# Recognizing an arginine-rich face of a tail assembly protein

The site on this tail assembly protein mixes long, positively charged side chains with a small hydrophobic patch and a stretch of exposed backbone. The chemical problem is to complement all of these at once, when every partner group must first be drawn away from water. Structures and binding outcomes here are computed from models of the interface, not measured.

Target sequence: MTTNSPVVVTMKDIRACKMCSGGTRDFFRRHNMDWSKFLAEGLPEEQFIATGDAMAMQVVNKARERHGR

Starting minibinder: SPRARRERRMRRAFRRFVRRLRRLLRERGIPAELEAESELDPEDGLVLTLIVYKAKGPDVVKEISPEDFDAALREIL

Predicted complex (target, then binder):
């Protein structure tokens, strides 16, 4: 059995949730999440889940769908 | 104010750049969708965001400034 590939959240998932860039930049700032890395390559779903934020979970769900999960 | 004038110039330059990019993508037959936003950020000032969803190849997601427009064209096209 192969290891699970991590679900990577990207800007595509943010936009699929119709969230604005300004609000997302502020969210990243508040949670000390790496915005630069996010724009360039995304971040693992675990960082979003760890925030405990309901809107972050919506984004995780979109990313999971895009990954076939 | 001088800040407001600079922001207007940057927004105009960005709008012009986006039109140029759309035209070049069409002329070269590169199927892609573009999203372009400009927003004032309380800490960072005017932020210009470009997202290119390419049908073939990776998407391009950038916070961009006018001095980087030519480099961005080379990356996208």
């Amino acid at each position: 059995m192969t290891t699970n590939s991590p679900v990577v959240v990207t800007m595509k998932d943010i936009r699929a949730c119709k969230m604005c860039s300004g609000g997302t930049r502020d969210f990243f700032r508040r949670h000390n999440m790496d915005w630069s890395k996010f724009l360039a390559e995304g971040l693992p779903e675990e960082q979003f889940i760890a925030t405990g934020d309901a809107m972050a979970m919506q984004v995780v769900n979109k990313a999971r769908e895009r990954h076939g999960r | 104010s001088p800040r407001a004038r600079r922001e207007r110039r940057m927004r105009r330059a960005f709008r012009r750049f986006v039109r140029r990019l759309r035209r070049l993508l069409r002329e070269r037959g590169i199927p892609a969708e573009l999203e372009a936003e400009s927003e004032l950020d309380p800490e960072d000032g005017l932020v210009l965001t470009l997202i290119v969803y390419k049908a073939k190849g990776p998407d391009v997601v950038k916070e961009i400034s006018p001095e980087d427009f030519d480099a961005a064209l080379r990356e996208i096209l």

The binder meets the site with three strands and nearby loops. Each trial mutates the baseline, the best design so far, and is compared with it.

## The charged rim

Trial 1 introduces E39H, D41Y and D59Q, which are predicted to reduce affinity sharply. In the baseline's first strand, E39 hydrogen-bonds to the backbone of target G22 and D41 forms salt bridges with target R25 and R29, while loop residue D59 pairs with target K12. The variant has no reliable pose, plausibly because it sheds so much complementary charge.

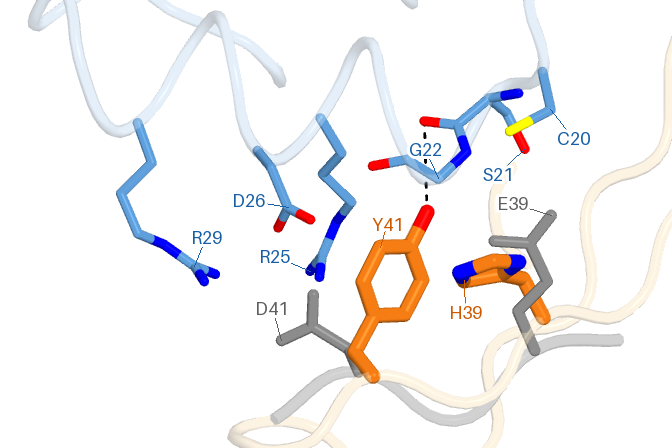
D41Y and E39H near target G22, R25 and R29, with old side chains gray, new ones orange and target residues blue. Dashes in these pictures mark polar contacts in a single prediction; the text follows the consensus of the predictions, so the two can differ.

Trial 2 tests E35D, E43S and I51Y, which seem to hurt predicted binding. Binder D35 keeps the salt bridge to target R15, and Y51, on the second strand, lies against target M11 and R15 as isoleucine did. Loop residue S43 only grazes target R29, losing glutamate's salt bridge and most of its contact. That is the clearest change, although the tyrosine's bulk may also matter.

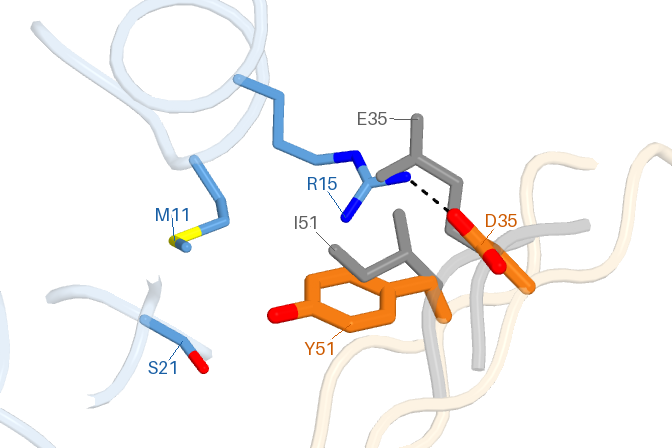
I51Y and E35D beside target M11 and R15.

## The sheet and the hydrophobic patch

Trial 3 brings V47E, Y53D and E63W, and computed binding is greatly weakened. On the baseline's second strand, V47 rests against target R25 and Y53 against target K12. Third-strand E63 pairs with target R25, hydrogen-bonds to target W35 and touches target L39. No dependable pose emerges, so added acids apparently do not compensate for these disruptions.

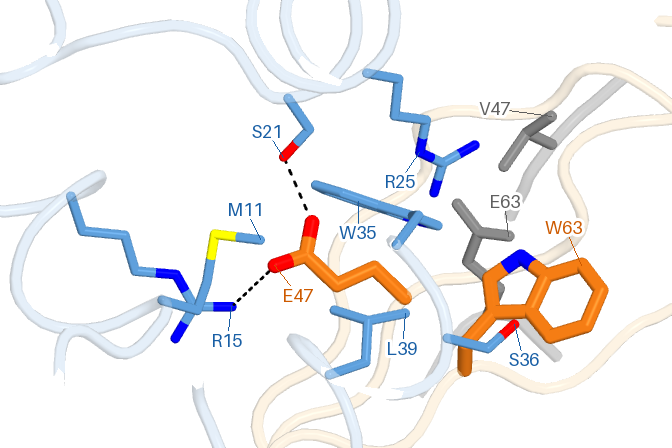
E63W and V47E near target R25, W35 and L39.

In trial 4, the binder with E35D, V61T and E63R is predicted to underperform the baseline. Binder 35 again shortens beside target R15, and third-strand V61, which covers target M11 and L39, turns polar. The pose is uncertain, but arginine at 63 would face target R25 with like charge.

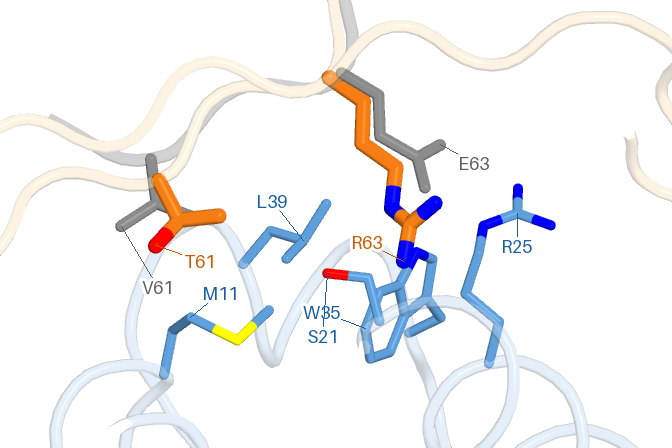
E63R and V61T, overlaid on the earlier pose, near target M11, R25 and L39.

For trial 5, with E37N, D41E and V61H, predicted binding strength shrinks considerably, and the placement is unresolved. First-strand E37 normally pairs with target R15 and hydrogen-bonds to target S21; asparagine is shorter and neutral. Glutamate lengthens the binder's acid facing target R25 and R29, and histidine brings polarity to the hydrophobic patch.

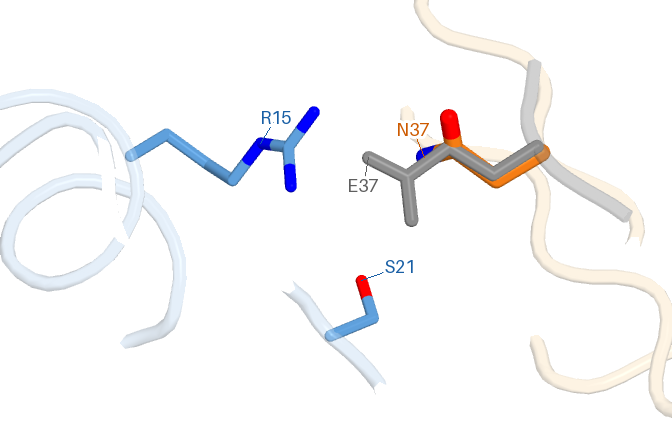
E37N, overlaid on the earlier pose, beside target R15 and S21.

Trial 6 combines E35K, P42E and V61E, mutations expected to lower affinity steeply. Binder loop residue P42 has no steady target contact. Without a trustworthy pose the causes are inferred: lysine could repel target R15, and glutamate at 61 would press a charge against target M11 and L39.

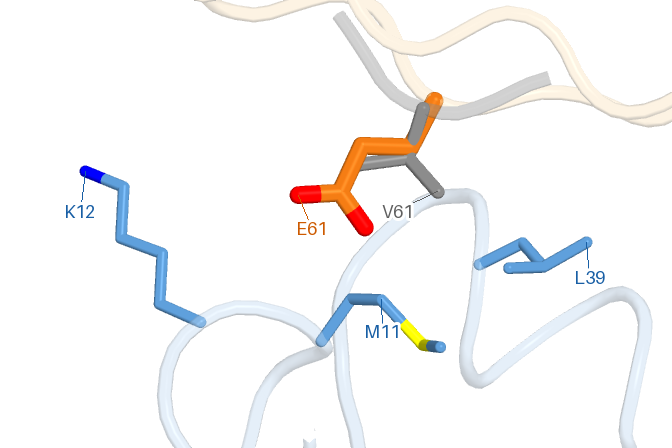
V61E near target M11, K12 and L39.

Trial 7 applies P2S, E43D and V61Y, which appear very harmful to modelled binding and leave no convincing complex. Binder P2, in the first helix, makes no lasting target contact, and aspartate shortens the reach toward target R29. Tyrosine may be too large for valine's place against target M11 and L39.

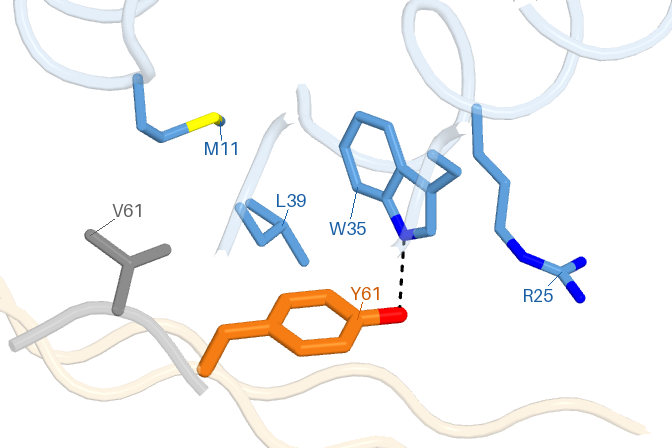
V61Y near target M11, W35 and L39.

## The first strand and the target loop

Trial 8 makes E37T, E43D and E63F, and the prediction is much weaker binding. The binder loses the charges paired with target R15 at position 37 and target R25 at 63, while its acid at 43 shortens. No pose is secure, but phenylalanine cannot accept glutamate's hydrogen bond from target W35.

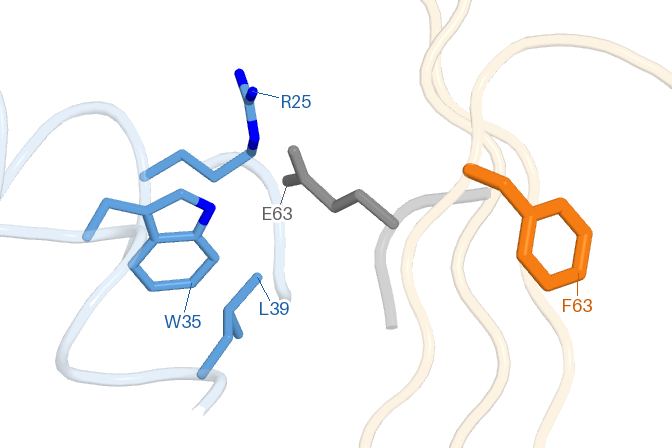
E63F, overlaid on the earlier pose, near target R25, W35 and L39.

In trial 9, the binder with E37D, E39I and E43D falls far below the baseline in predicted binding, with no settled pose. The aspartates keep their charge but may fall short of target R15, S21 and R29. Isoleucine's side chain cannot hydrogen-bond to the backbone of target G22.

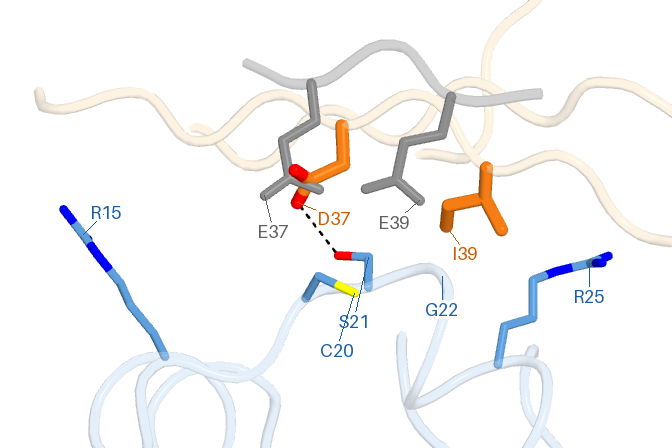
E37D and E39I near target R15, S21 and G22.

For trial 10, with P31E, E35Y and E39T, predicted binding strength grows. Binder Y35 trades a salt bridge for packing against target R15, and T39 trades a backbone hydrogen bond for close contact with target G22. Loop position 31 still has no steady contact, while binder Y53 gains hydrogen bonds to the backbone of target M11 and K12. A closer fit may outweigh the lost polar bonds, though no mutation is isolated. All three enter the baseline.

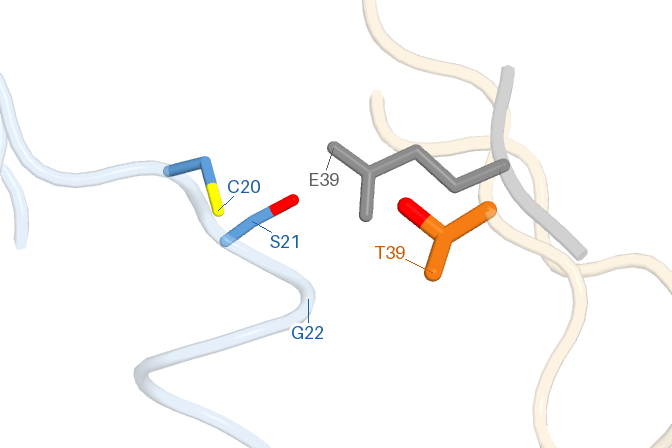
E39T beside target C20, S21 and G22.

## Around the arginines

Trial 11 introduces E43Y, D44W and E63A, which are predicted to cut affinity severely. Binder E43 pairs with target R29, while second-strand D44 and E63 pair with target R25. The variant cannot be placed reliably, plausibly because this arginine cluster loses so many countercharges.

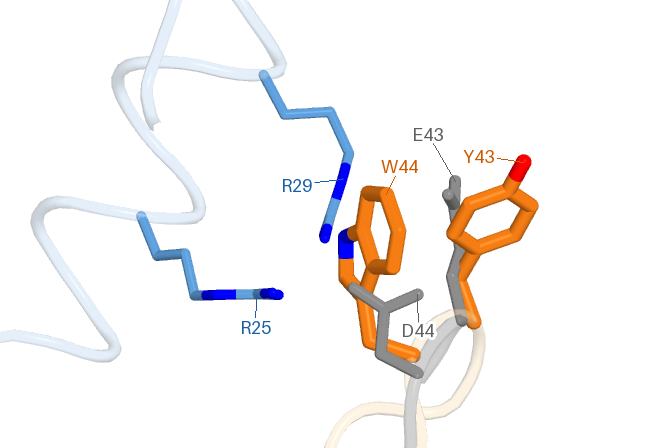
D44W and E43Y, overlaid on the earlier pose, beside target R25 and R29.

Trial 12 tests Y35F, V61F and E63F, which seem to damage computed binding badly and leave the pose unclear. Binder 35 keeps a ring for target R15. The other rings could crowd the region around target M11 and L39, and the polar bonds from binder 63 to target R25 and W35 become impossible.

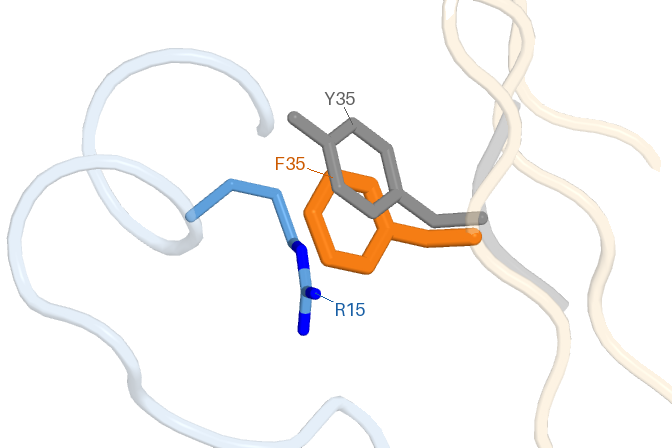
Y35F, overlaid on the earlier pose, beside target R15.

Trial 13 brings D41W, E43Q and T49Q, and predicted binding is far weaker, without a credible pose. Binder D41 sits near the like-charged target D26, but any relief from removing it comes with losing its salt bridges to target R25 and R29. Glutamine neutralizes binder 43, also facing R29, and enlarges second-strand T49, which only brushes target S21.

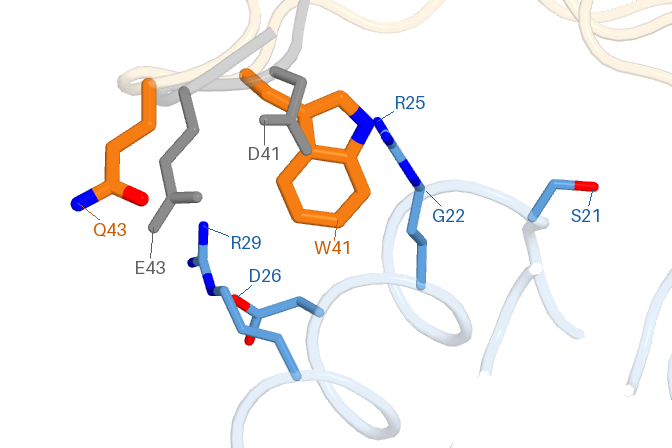
D41W and E43Q near target R25, D26 and R29.

In trial 14, the binder with D44T, V47Q and T49S is expected to trail the baseline by a wide margin. The model offers no firm pose. Target R25 would lose both the charge of binder D44 and the nonpolar support of V47, probably a larger disturbance than trimming T49 near target S21.

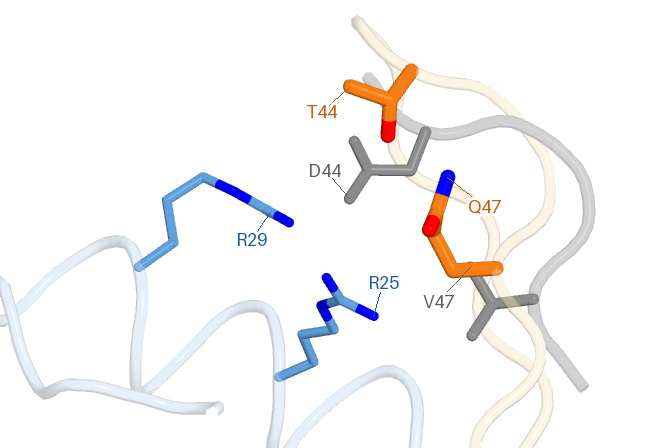
D44T and V47Q beside target R25 and R29.

## Across the strands

For trial 15, with E37Y, Y53F and E63M, modelled binding strength drops steeply and the pose is undetermined. Binder E37 now engages target R15, C20 and S21, a network that tyrosine is unlikely to reproduce. Phenylalanine removes the hydroxyl of binder Y53 near target M11 and K12, and methionine cannot pair with target R25.

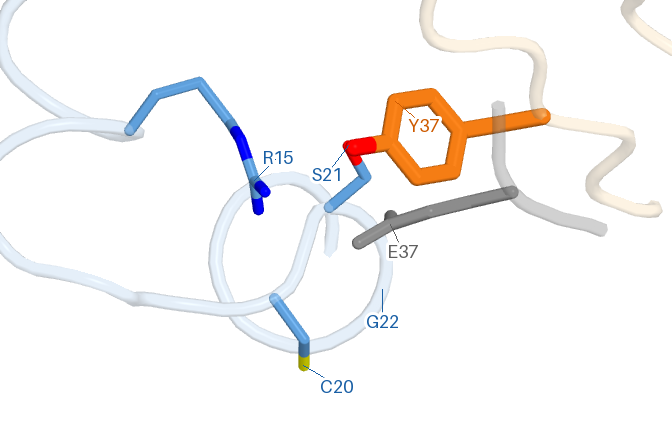
E37Y near target R15, C20 and S21.

Trial 16 combines Y35A, D41E and E63S, mutations predicted to reduce affinity greatly. Alanine removes the binder's ring from target R15, glutamate extends a charge near target D26, and serine probably cannot span target R25 and W35. With no reliable complex, these costs cannot be separated.

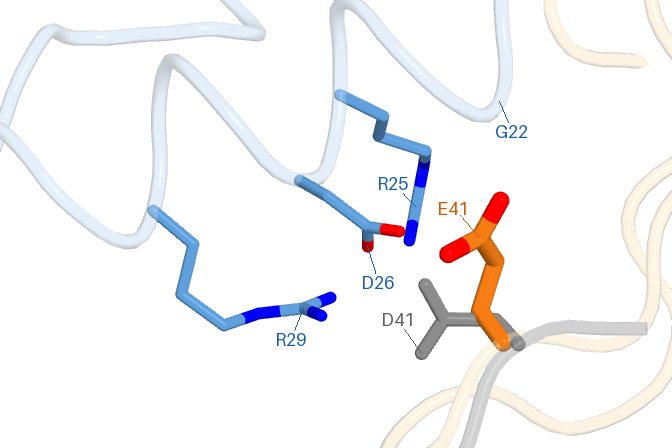
D41E, overlaid on the earlier pose, near target R25, D26 and R29.

Trial 17 applies E37Q, Y53L and E63K, which appear to weaken predicted binding drastically. Glutamine neutralizes the binder's acid beside target R15 and S21, and leucine removes the ring lying along target K12 and R15. The arrangement is uncertain, but lysine would likely repel target R25.

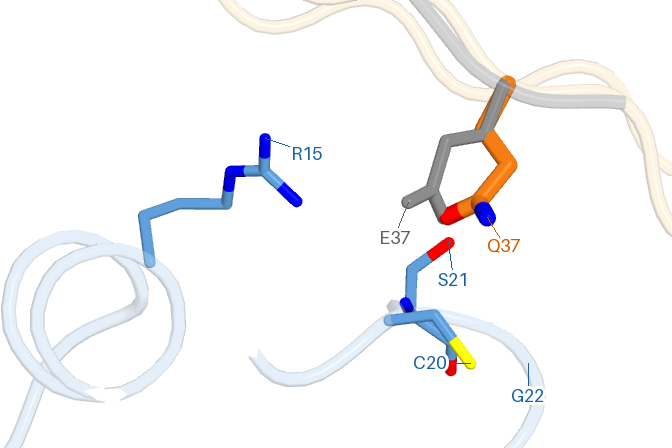
E37Q, overlaid on the earlier pose, near target R15, C20 and S21.

Trial 18 makes E43Q, Y53F and S65K, and predicted binding is greatly improved. Binder Q43 stays against target R29 without a salt bridge. F53 still lies along target K12 and R15 but lacks tyrosine's backbone hydrogen bonds, and loop position 65 makes no steady contact before or after. Binder E37 loses its salt bridge to target R15 and gains a hydrogen bond to the backbone of target G22, while T49 gains one to target S21.

A better seat on the target loop may explain the gain. E43Q and Y53F also appear in trials 13 and 15, so those losses may stem from their companion mutations. All three mutations join the baseline.

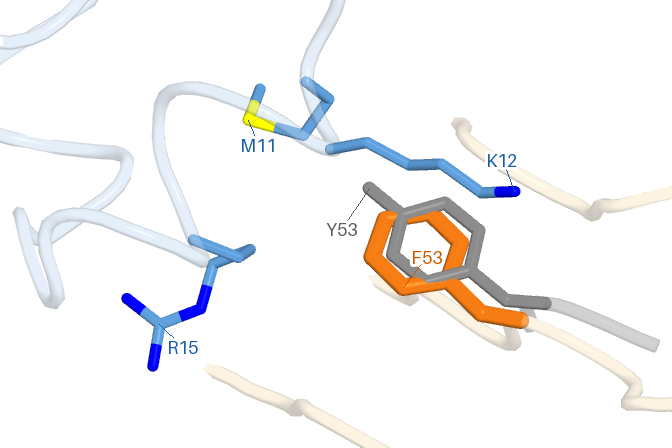
Y53F beside target M11, K12 and R15.

In trial 19, the binder with E37D, D41H and F53A is predicted to underperform the baseline heavily, with no clear pose. Aspartate may not reach target C20, S21 and G22, histidine gives up the acid facing target R25 and R29, and alanine uncovers target K12 and R15.

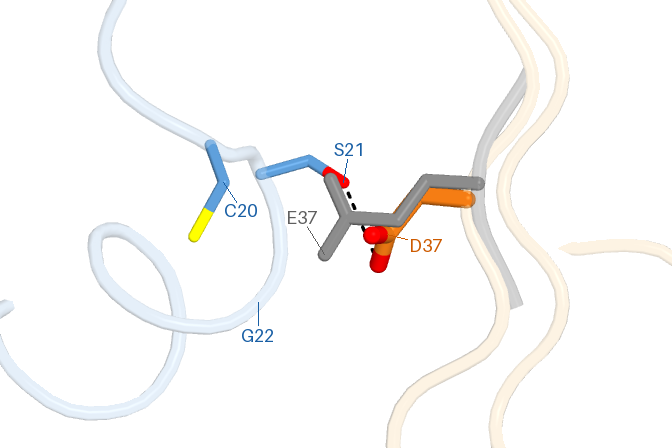
E37D near target C20, S21 and G22.

## The whole interface

The best design comes from trial 18. It carries P31E, E35Y, E39T, E43Q, Y53F and S65K, has a confidently modelled interface, and is predicted to bind far better than the start.

Final sequence: SPRARRERRMRRAFRRFVRRLRRLLRERGIEAELYAESTLDPQDGLVLTLIVFKAKGPDVVKEIKPEDFDAALREIL

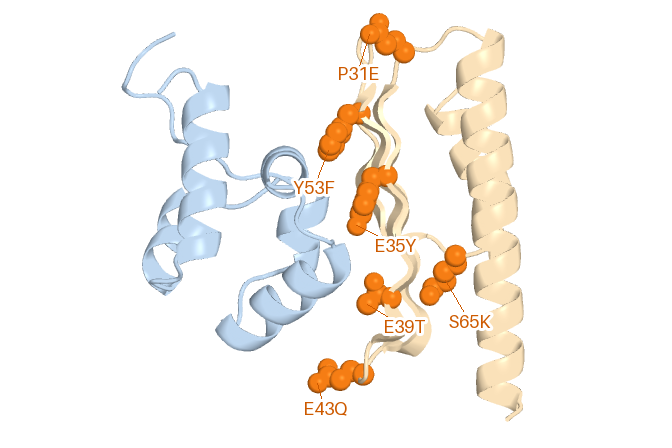
The final complex, with the target pale blue, the binder pale orange and side chains that differ from the start as orange spheres.

The predictions favor a core of precisely placed acids: binder D41 and D44 against target R25 and R29, E63 between target R25 and W35, and E37 hydrogen-bonded to target S21 and G22. Every variant altering one of these fares worse, although other mutations always accompany it. Binder D59 also retains its salt bridge to target K12.

Around that core, the predictions favor fit over additional charge. Aromatic rings at binder 35 and 53 lie along target R15 and K12, threonines at 39 and 49 meet target G22 and S21, and neutral glutamine at 43 suffices beside target R29. Compact hydrophobic V47, I51 and V61 cover target R25, M11 and L39. The changes to avoid are positive charges facing the target's arginines, bulky or polar residues at binder 61, and even conservative changes of acid length at 37 and 41.